The surface this antibody Fv covers is a mostly helical face, rich in aromatic and glutamine side chains, flanked by a short histidine-bearing loop and a patch of methionine and tyrosine. It belongs to a bacterial putative zinc ribbon domain-containing protein.

Target sequence: MTTHDLHCDSCGMPIESGQYCAYCTDADGNLQAFDERFDRMVSWQSRQHPSAPREQLESETLAYMATMPAWRDHPRVAGRTA

Starting Fv: VH: QVQLQESGPGLVKPSETLSLTCTVSGFEVKLHLVHWVRQAPGKGLEWLGVIDSEETTDYNTPFTSRLTISVDTSKNQFSLKLSSVTAADTAVYYCARHPFILELHWGQGTLVTVSS VL: EIVLTQSPDFQSVTPKEKVTITCRASQSVELDLHWYQQKPDQSPKLLIKHTFRLASGIPSRFSGSGSGTDFTLTINSLEAEDAATYYCQQDYDTPLTFGQGTKLEIK

Computed backbone of the complex, before any changes:
């Protein structure tokens, strides 16, 4: 198995080892809570595209998180796929 | 596999409009941002703007009066028009896909020369 | 706008030596800092993504470190093919910005 075959279960970023990337974990290596991860992903999108409506970015972020192994069964994203 | 291919005329006369197309394959999600970046010969890289699949754009400040970025989602095509060009607009132009929270994935670039 | 300042602008280096290039951001970009290599008449090539992760196909002699505002690209044993201009780039905030470049030449 090569390091390029591993992906963060939270955000899909390629990783070299473990289950989650540095963006998605706290200092102890534990996965951030759903609401924290959601808020940070929306904030990133808002900085990349400030003219996009906030509601659009939130909806897109929920749809993306619904495709991730760490989040797909979470109540806020259940029923959202691809 | 996402791939990007820029295309356009290569040569544009001063005062005319530079027009480029970026064709993207592998598009699956509305989180798809496309950026345009350019590099003048011997110079650094300069970000021009970004568009999403809903046609909302953000432009770098120096270009707001001359630049139009658009999308035709039925063709997975993004377009750039830069009006009133001068020799200073001679550059290699890149489109780049910005996947959700990941790094930029670049096209090959296309040289546009502005000359009489 | 986040300004990225690289150091040095130019360096002439002997093969096999260690090379260090720095990039300083005018405000925190967290880990959203990437490094590119560009050879004459070529497009920029991604070397390091997200501060420290090697891009696909990049030799292990390249490494990156840092966080926030201070970042370093290291070439641990310089090879002749590493002669190029190196750029840092941030995508924390728009406008996306690039460092001014560091040109490496081989003695």
């Amino acid at each position: 198995m090569t390091t390029h075959d591993l992906h963060c279960d939270s955000c899909g970023m390629p990783i070299e080892s473990g289950q989650y990337c540095a963006y998605c974990t706290d200092a102890d290596g534990n996965l951030q809570a759903f609401d924290e991860r959601f808020d940070r992903m929306v904030s990133w999108q808002s900085r990349q595209h400030p003219s996009a409506p906030r509601e659009q970015l939130e909806s897109e972020t929920l749809a993306y998180m619904a495709t991730m192994p760490a989040w797909r069964d979470h109540p806020r994203v259940a029923g959202r796929t691809a | 596999q996402v791939q990007l291919q820029e295309s356009g005329p290569g040569l544009v006369k001063p005062s005319e409009t530079l027009s480029l197309t970026c064709t993207v394959s592998g598009f699956e999600v509305k989180l798809h941002l496309v950026h345009w970046v350019r590099q003048a010969p011997g110079k650094g890289l300069e970000w021009l703007g970004v568009i999403d699949s809903e046609e909302t754009t953000d432009y770098n400040t120096p270009f707001t009066s001359r630049l139009t970025i658009s999308v035709d989602t039925s063709k997975n095509q993004f377009s750039l028009k830069l009006s009133s060009v001068t020799a200073a607009d001679t550059a290699v132009y890149y489109c780049a896909r910005h996947p959700f929270i990941l790094e930029l994935h670049w096209g090959q670039g296309t040289l546009v020369t502005v000359s009489s | 706008e986040i300004v990225l300042t690289q150091s040095p602008d130019f360096q002439s280096v002997t093969p096999k030596e260690k090379v260090t290039i720095t990039c300083r951001a005018s405000q925190s970009v967290e880990l959203d800092l990437h490094w590119y290599q560009q050879k004459p008449d070529q497009s920029p090539k991604l070397l390091i993504k997200h501060t420290f992760r090697l891009a696909s196909g990049i030799p292990s002699r390249f490494s990156g470190s840092g966080s926030g505002t201070d970042f370093t690209l290291t070439i641990n044993s310089l090879e002749a093919e590493d002669a190029a201009t190196y750029y840092c780039q941030q995508d924390y905030d728009t406008p996306l910005t690039f460092g001014q470049g560091t040109k490496l030449e081989i003695k």

Numbering runs sequentially along each chain rather than by an antibody scheme. Nothing here has been measured; the structures and all effects on binding are computed.

At the start, heavy-chain CDR-H3 lays hydrophobic side chains against target M13, W44 and Y64, while CDR-H2 holds the target loop around H49. Light-chain CDR-L1 and CDR-L2 meet at target Y23, and the CDR-L3 backbone hydrogen-bonds to target R47 and Q48. This design is the first running best, and each variant is built on the running best and compared with it.

Light-chain D32S and L96Y together give a large predicted loss. In CDR-L1, serine gives up the aspartate's hydrogen bond to target Y23, and light-chain H50 stops resting against that ring. The new CDR-L3 tyrosine bonds to target Q48, which leucine only grazes, but apparently cannot compensate.

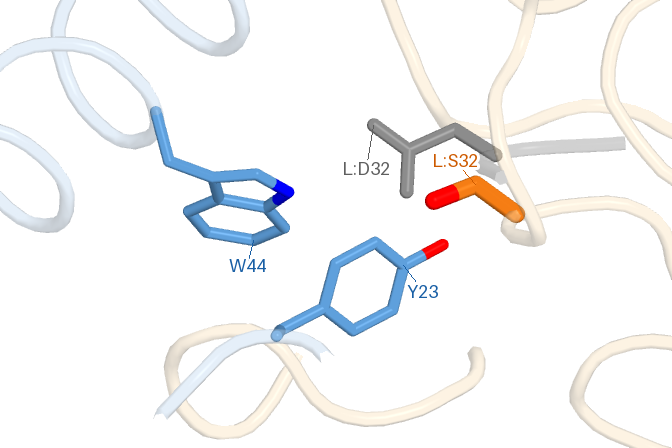
Light-chain D32S beside target Y23 and W44, with the old side chain gray, the new one orange and target residues blue. Throughout, dashed lines are the polar contacts of just the one model drawn; only those that persist from model to model count as bonds in the text.

With heavy-chain T56L and I101S, the modelled interface deteriorates sharply. Position 56 keeps its backbone bond to target H49, though its side chain shifts to A52. Serine at 101 hardly reaches the target where isoleucine covers C11 and W44, so lost hydrophobic contact is a likely cost.

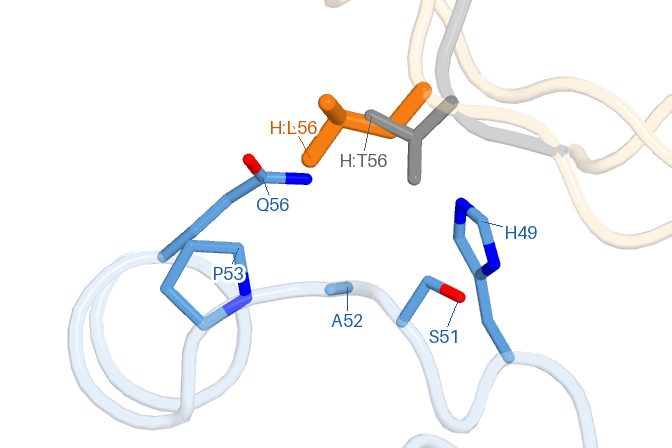
Heavy-chain T56L among target H49, S51 and A52.

Heavy-chain F100M with light-chain L54I is predicted to be tolerated, with little change. Methionine, flexible and still hydrophobic, keeps target Q45 and Y64 and trades M41 and T61 for W44. Light-chain position 54 makes no lasting contact with either side chain.

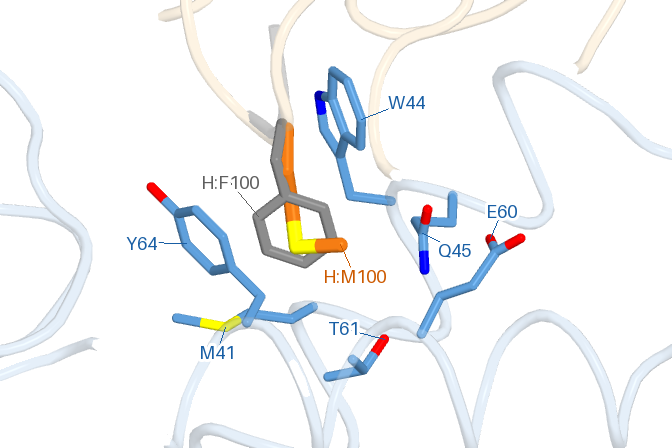
Heavy-chain F100M against target M41, W44, Q45 and Y64.

The variant carrying heavy-chain L31K and H98I comes out far behind in the prediction. It puts a charge where the CDR-H1 leucine touches target E60 and removes the CDR-H3 histidine from target W44. No reliable binding arrangement emerges, so the cause stays open.

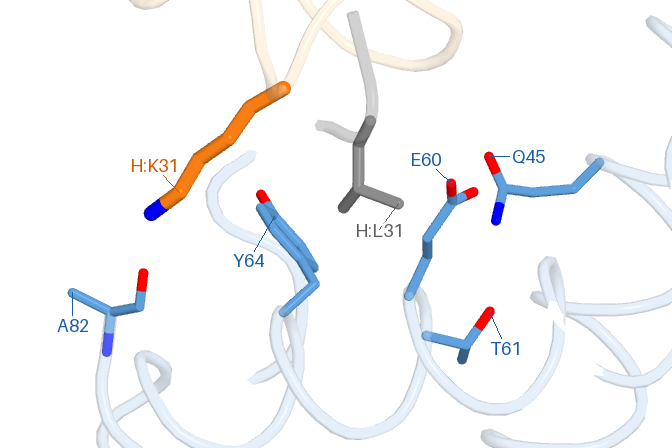
Heavy-chain L31K, overlaid on the earlier design's pose, near target E60, T61 and Y64.

Heavy-chain F100L plus light-chain H50I is expected to make a much weaker binder. The phenyl ring against the target helices goes, as does a histidine that hydrogen-bonds to target Y23, which isoleucine cannot do. The new complex is too uncertain to say which matters more.

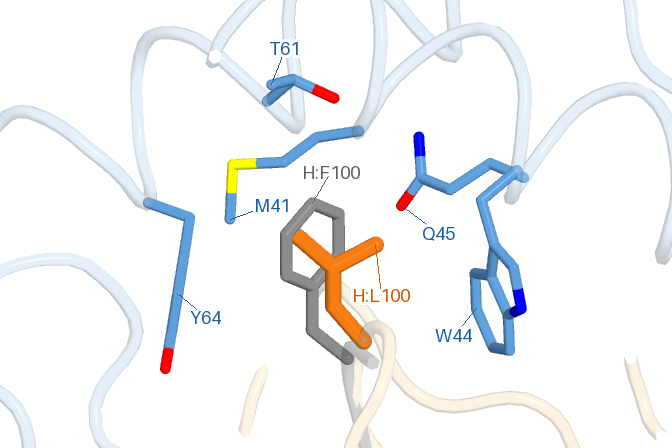
Heavy-chain F100L with target M41, Q45, T61 and Y64.

Heavy-chain D58E and I101Y bring a predicted gain, and both enter the running best. Tyrosine 101 leaves target C11, keeps W44 and extends to M41, Q45 and Y64, hydrogen-bonding to Q45, T61 and the M41 backbone. A ring tipped with a hydroxyl plausibly suits this mixed aromatic and polar surface. Glutamate 58 keeps the bonds to target S51 but loses the one to H49, as does the heavy-chain T56 backbone. The contacts point toward the tyrosine, though neither mutation is tested alone.

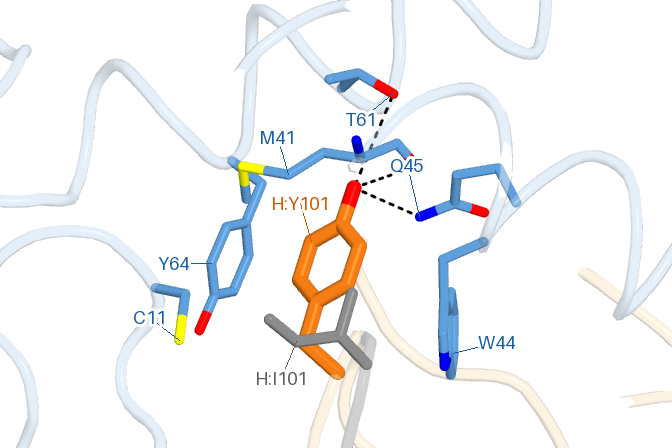
Heavy-chain I101Y among target M41, W44, Q45, T61 and Y64.

Combining heavy-chain E58I with light-chain Y92N is predicted to be severely damaging. Isoleucine cannot reproduce the glutamate's hydrogen bonds to target S51, and asparagine offers target R47 less surface than tyrosine. Both explanations are inferences, since the Fv cannot be placed reliably.

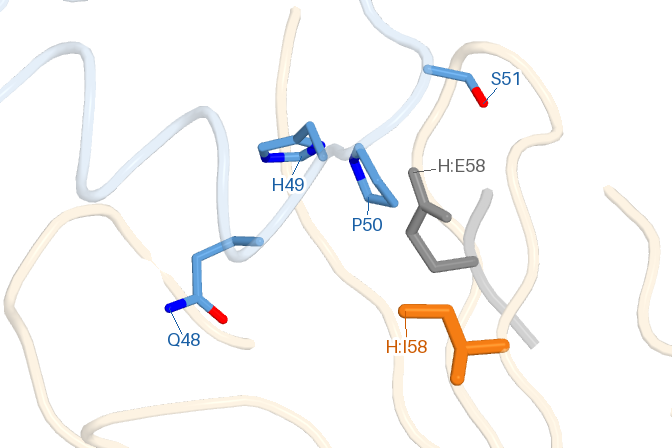
Heavy-chain E58I beside target H49, P50 and S51.

For heavy-chain E58S and F100W, the predicted loss is large. Serine seems too short to hold the target loop from H49 to S51, and loses steady contact. Tryptophan stays against target W44, Q45 and Y64, but neighbouring heavy-chain Y101 loses its bond to target Q45, perhaps displaced by the larger ring.

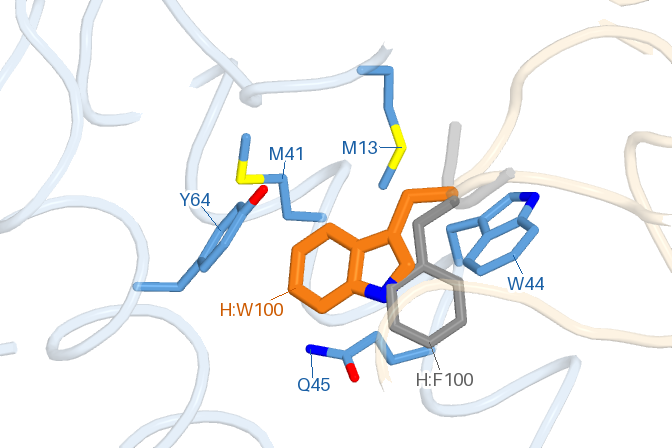
Heavy-chain F100W near target W44, Q45 and Y64, with the old binder overlaid on the new pose.

Heavy-chain L31I with T56V comes out behind in the prediction. Valine touches target S51 and A52 just as threonine does, whereas isoleucine loses the leucine's hold on target A63 and Y64. Heavy-chain Y101 also exchanges its bonds to target M41 and Q45 for one to R37, suggesting a disturbance that extends into CDR-H3.

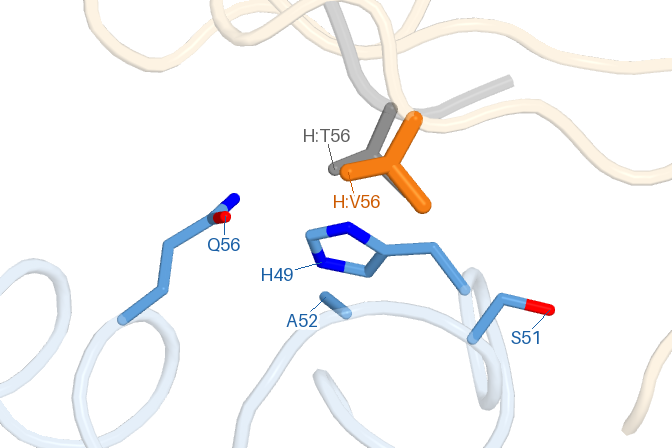
Heavy-chain T56V next to target S51 and A52.

When heavy-chain L33S joins light-chain L31I, the modelled interface deteriorates badly. The heavy-chain leucine spans target W44, Q48 and H49, a reach serine probably lacks, and the light-chain leucine lies against target Y23. The variant yields no dependable structure for comparison.

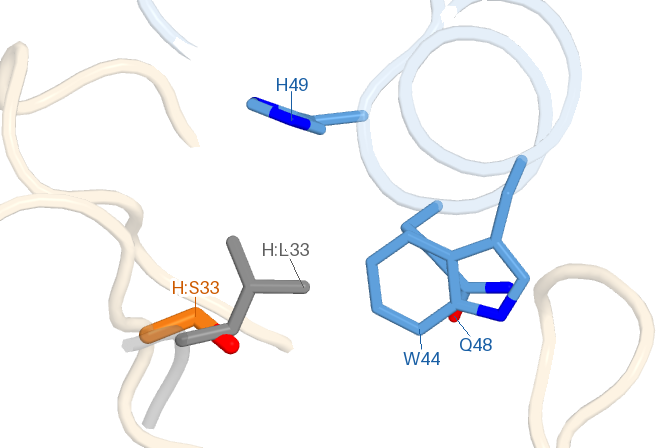
Heavy-chain L33S, overlaid on the earlier design's pose, with target W44, Q48 and H49.

Heavy-chain F100N and light-chain T94Y produce a steep predicted loss. A small amide replaces the ring against target W44 and Y64, and a bulky ring replaces the threonine bonded to the target R47 backbone. Either could be responsible, as the binding geometry is unresolved.

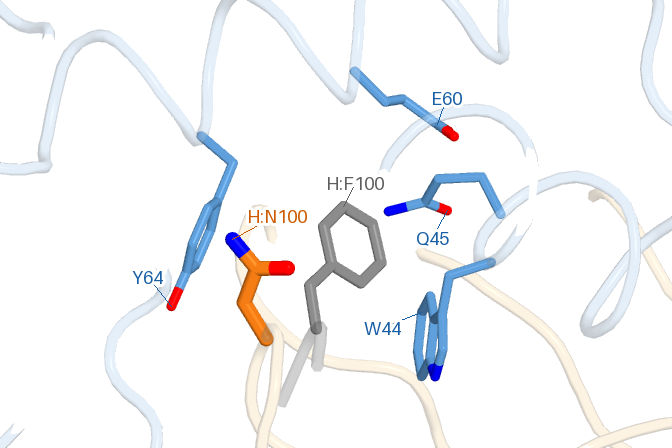
Heavy-chain F100N, overlaid on the earlier design's pose, facing target W44, Q45, E60 and Y64.

With heavy-chain T57N and E58M, the Fv is expected to be a far weaker binder. T57 only brushes target S51, so suspicion falls on losing the carboxylate at 58, which hydrogen-bonds to that serine. There is no trustworthy pose to confirm this.

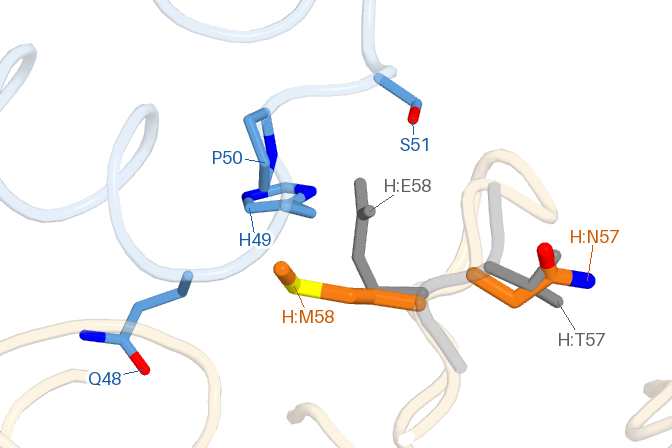
Heavy-chain E58M and T57N, overlaid on the earlier design's pose, near target H49, P50 and S51.

Light-chain R53L and D93Q come out ahead in the prediction and join the running best. In CDR-L2, position 53 gives up target P14, I15 and a salt bridge with E16 to settle against M13, a natural hydrophobic partner for leucine. Light-chain D32 and H50 close back against target Y23, with H50 recovering the hydrogen bond it has in the starting design. Glutamine 93 touches target R47 as aspartate does. A better-seated light chain may explain the result, but the credit belongs to the pair.

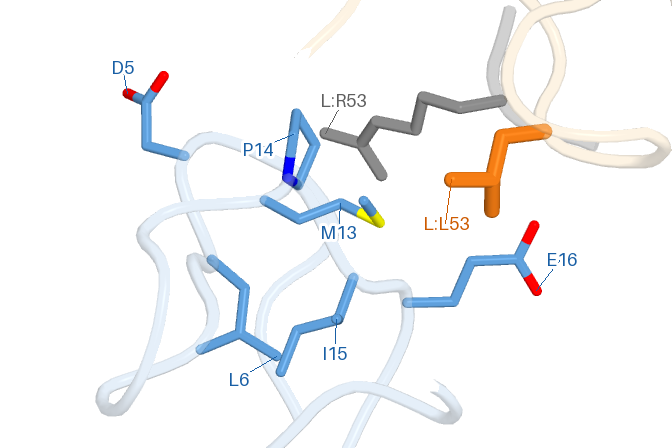
Light-chain R53L alongside target M13, P14, I15 and E16.

Heavy-chain L31H and light-chain Y92F leave the prediction essentially level, and neither is kept. Histidine preserves the contacts with target A63 and Y64. Position 92 bonds to target R47 and Q48 through its backbone, so the tyrosine hydroxyl appears dispensable.

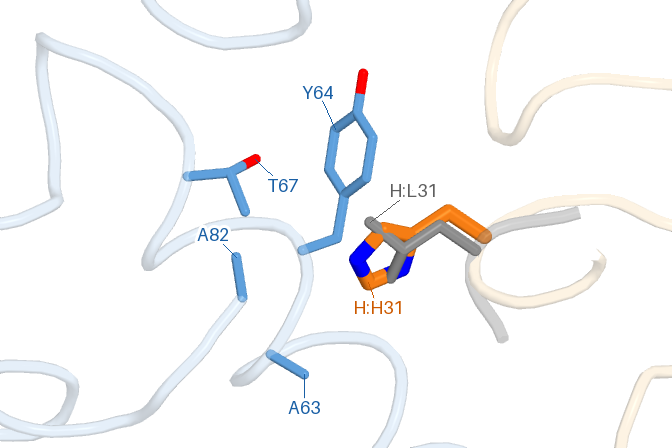
Heavy-chain L31H near target A63, Y64 and T67.

The light-chain pair D32E and T94L is predicted to be damaging. Leucine still touches target Q48 but loses the threonine's hydrogen bonds to the R47 and Q48 backbone. Glutamate retains only its hydrogen bond to target Y23, while light-chain H50 and L53 come away from target Y23 and M13 respectively, possibly pushed back by the longer side chain.

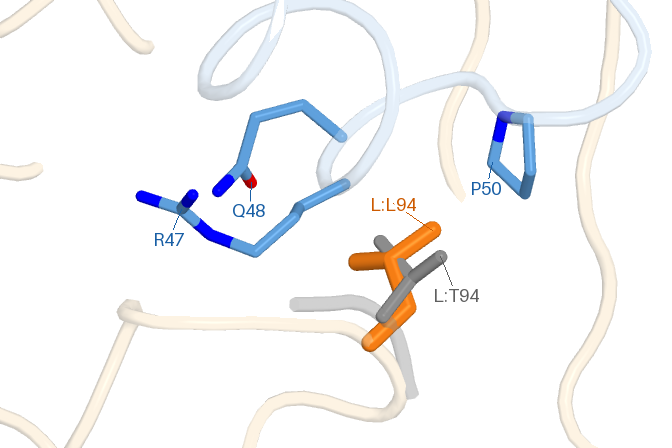
Light-chain T94L beside target R47, Q48 and P50.

Heavy-chain T56S with F100P amounts to a predicted loss. Serine keeps target A52 but drops S51, and proline retains only target Y64 from the phenylalanine's broad footprint. Heavy-chain Y101 loses its bond to target T61, perhaps because proline reshapes the loop.

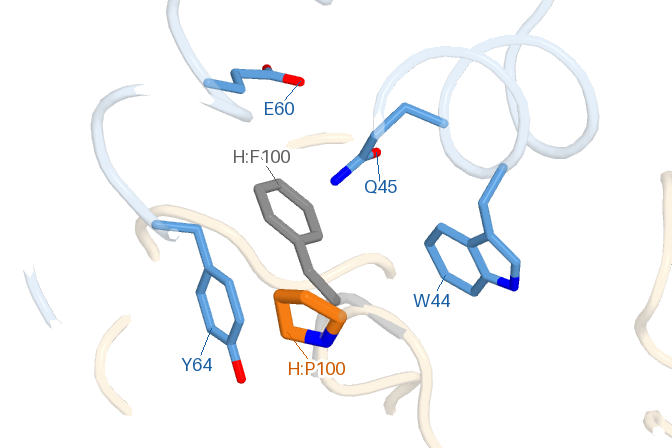
Heavy-chain F100P against target W44, Q45, E60 and Y64.

After heavy-chain D52H and L102H, the modelled interface deteriorates. Histidine 52 replaces a like-charge approach to target E60 with a hydrogen bond, but forfeits the aspartate's bonds to target H49 and Q56, and heavy-chain E54 now approaches that same glutamate. Histidine 102 adds bonds to the target backbone at G12 and M13, while light-chain L53 leaves that methionine. These mixed changes do not clearly explain the result.

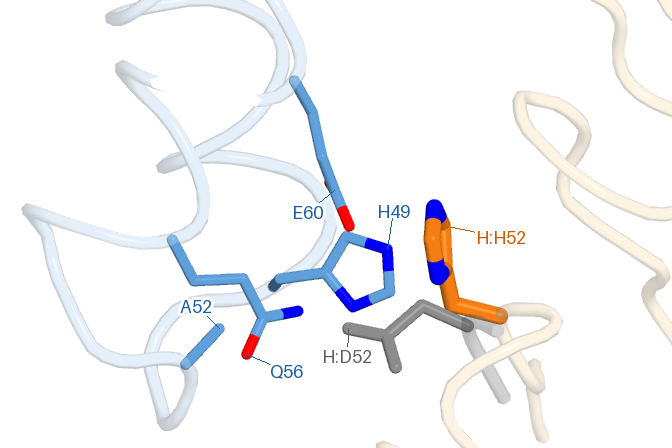
Heavy-chain D52H among target H49, Q56 and E60.

The best design overall carries heavy-chain D58E and I101Y with light-chain R53L and D93Q. Its interface is modelled with confidence, and it is expected to be a much stronger binder than the starting Fv.

Final Fv: VH: QVQLQESGPGLVKPSETLSLTCTVSGFEVKLHLVHWVRQAPGKGLEWLGVIDSEETTEYNTPFTSRLTISVDTSKNQFSLKLSSVTAADTAVYYCARHPFYLELHWGQGTLVTVSS VL: EIVLTQSPDFQSVTPKEKVTITCRASQSVELDLHWYQQKPDQSPKLLIKHTFLLASGIPSRFSGSGSGTDFTLTINSLEAEDAATYYCQQDYQTPLTFGQGTKLEIK

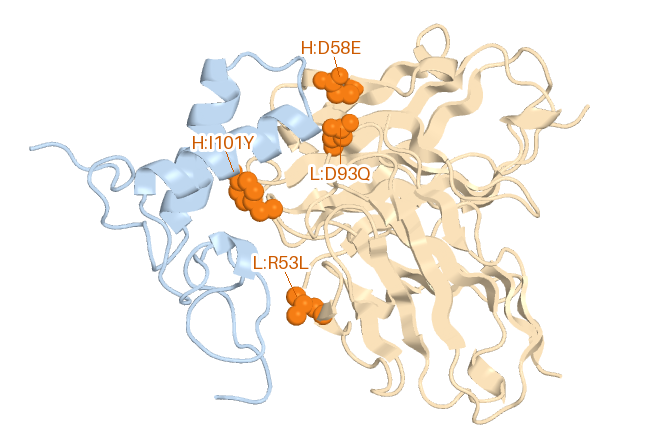
The final complex, with the target pale blue, the binder pale orange and the side chains that differ from the start as orange spheres.

Against this target, the predictions favor a substantial hydrophobic side chain at heavy-chain 100 and a tyrosine at 101, covering target W44 and Y64 and hydrogen-bonding nearby. Phenylalanine serves at 100, with methionine tolerated in the starting background. Heavy-chain L33 and leucine or histidine at heavy-chain 31 flank this core, and carboxylates at heavy-chain 52 and 58 hold the target's H49 to S51 loop. The favored light-chain arrangement has D32 and H50 on target Y23, leucine 53 on target M13 (introduced with glutamine 93), and T94 bonded to the target backbone at R47 and Q48.

With the caution that every mutation comes paired with another, the predictions argue against shrinking the CDR-H3 core, removing those heavy-chain carboxylates, loosening the contacts around target Y23 or putting a bulky residue at light-chain 94.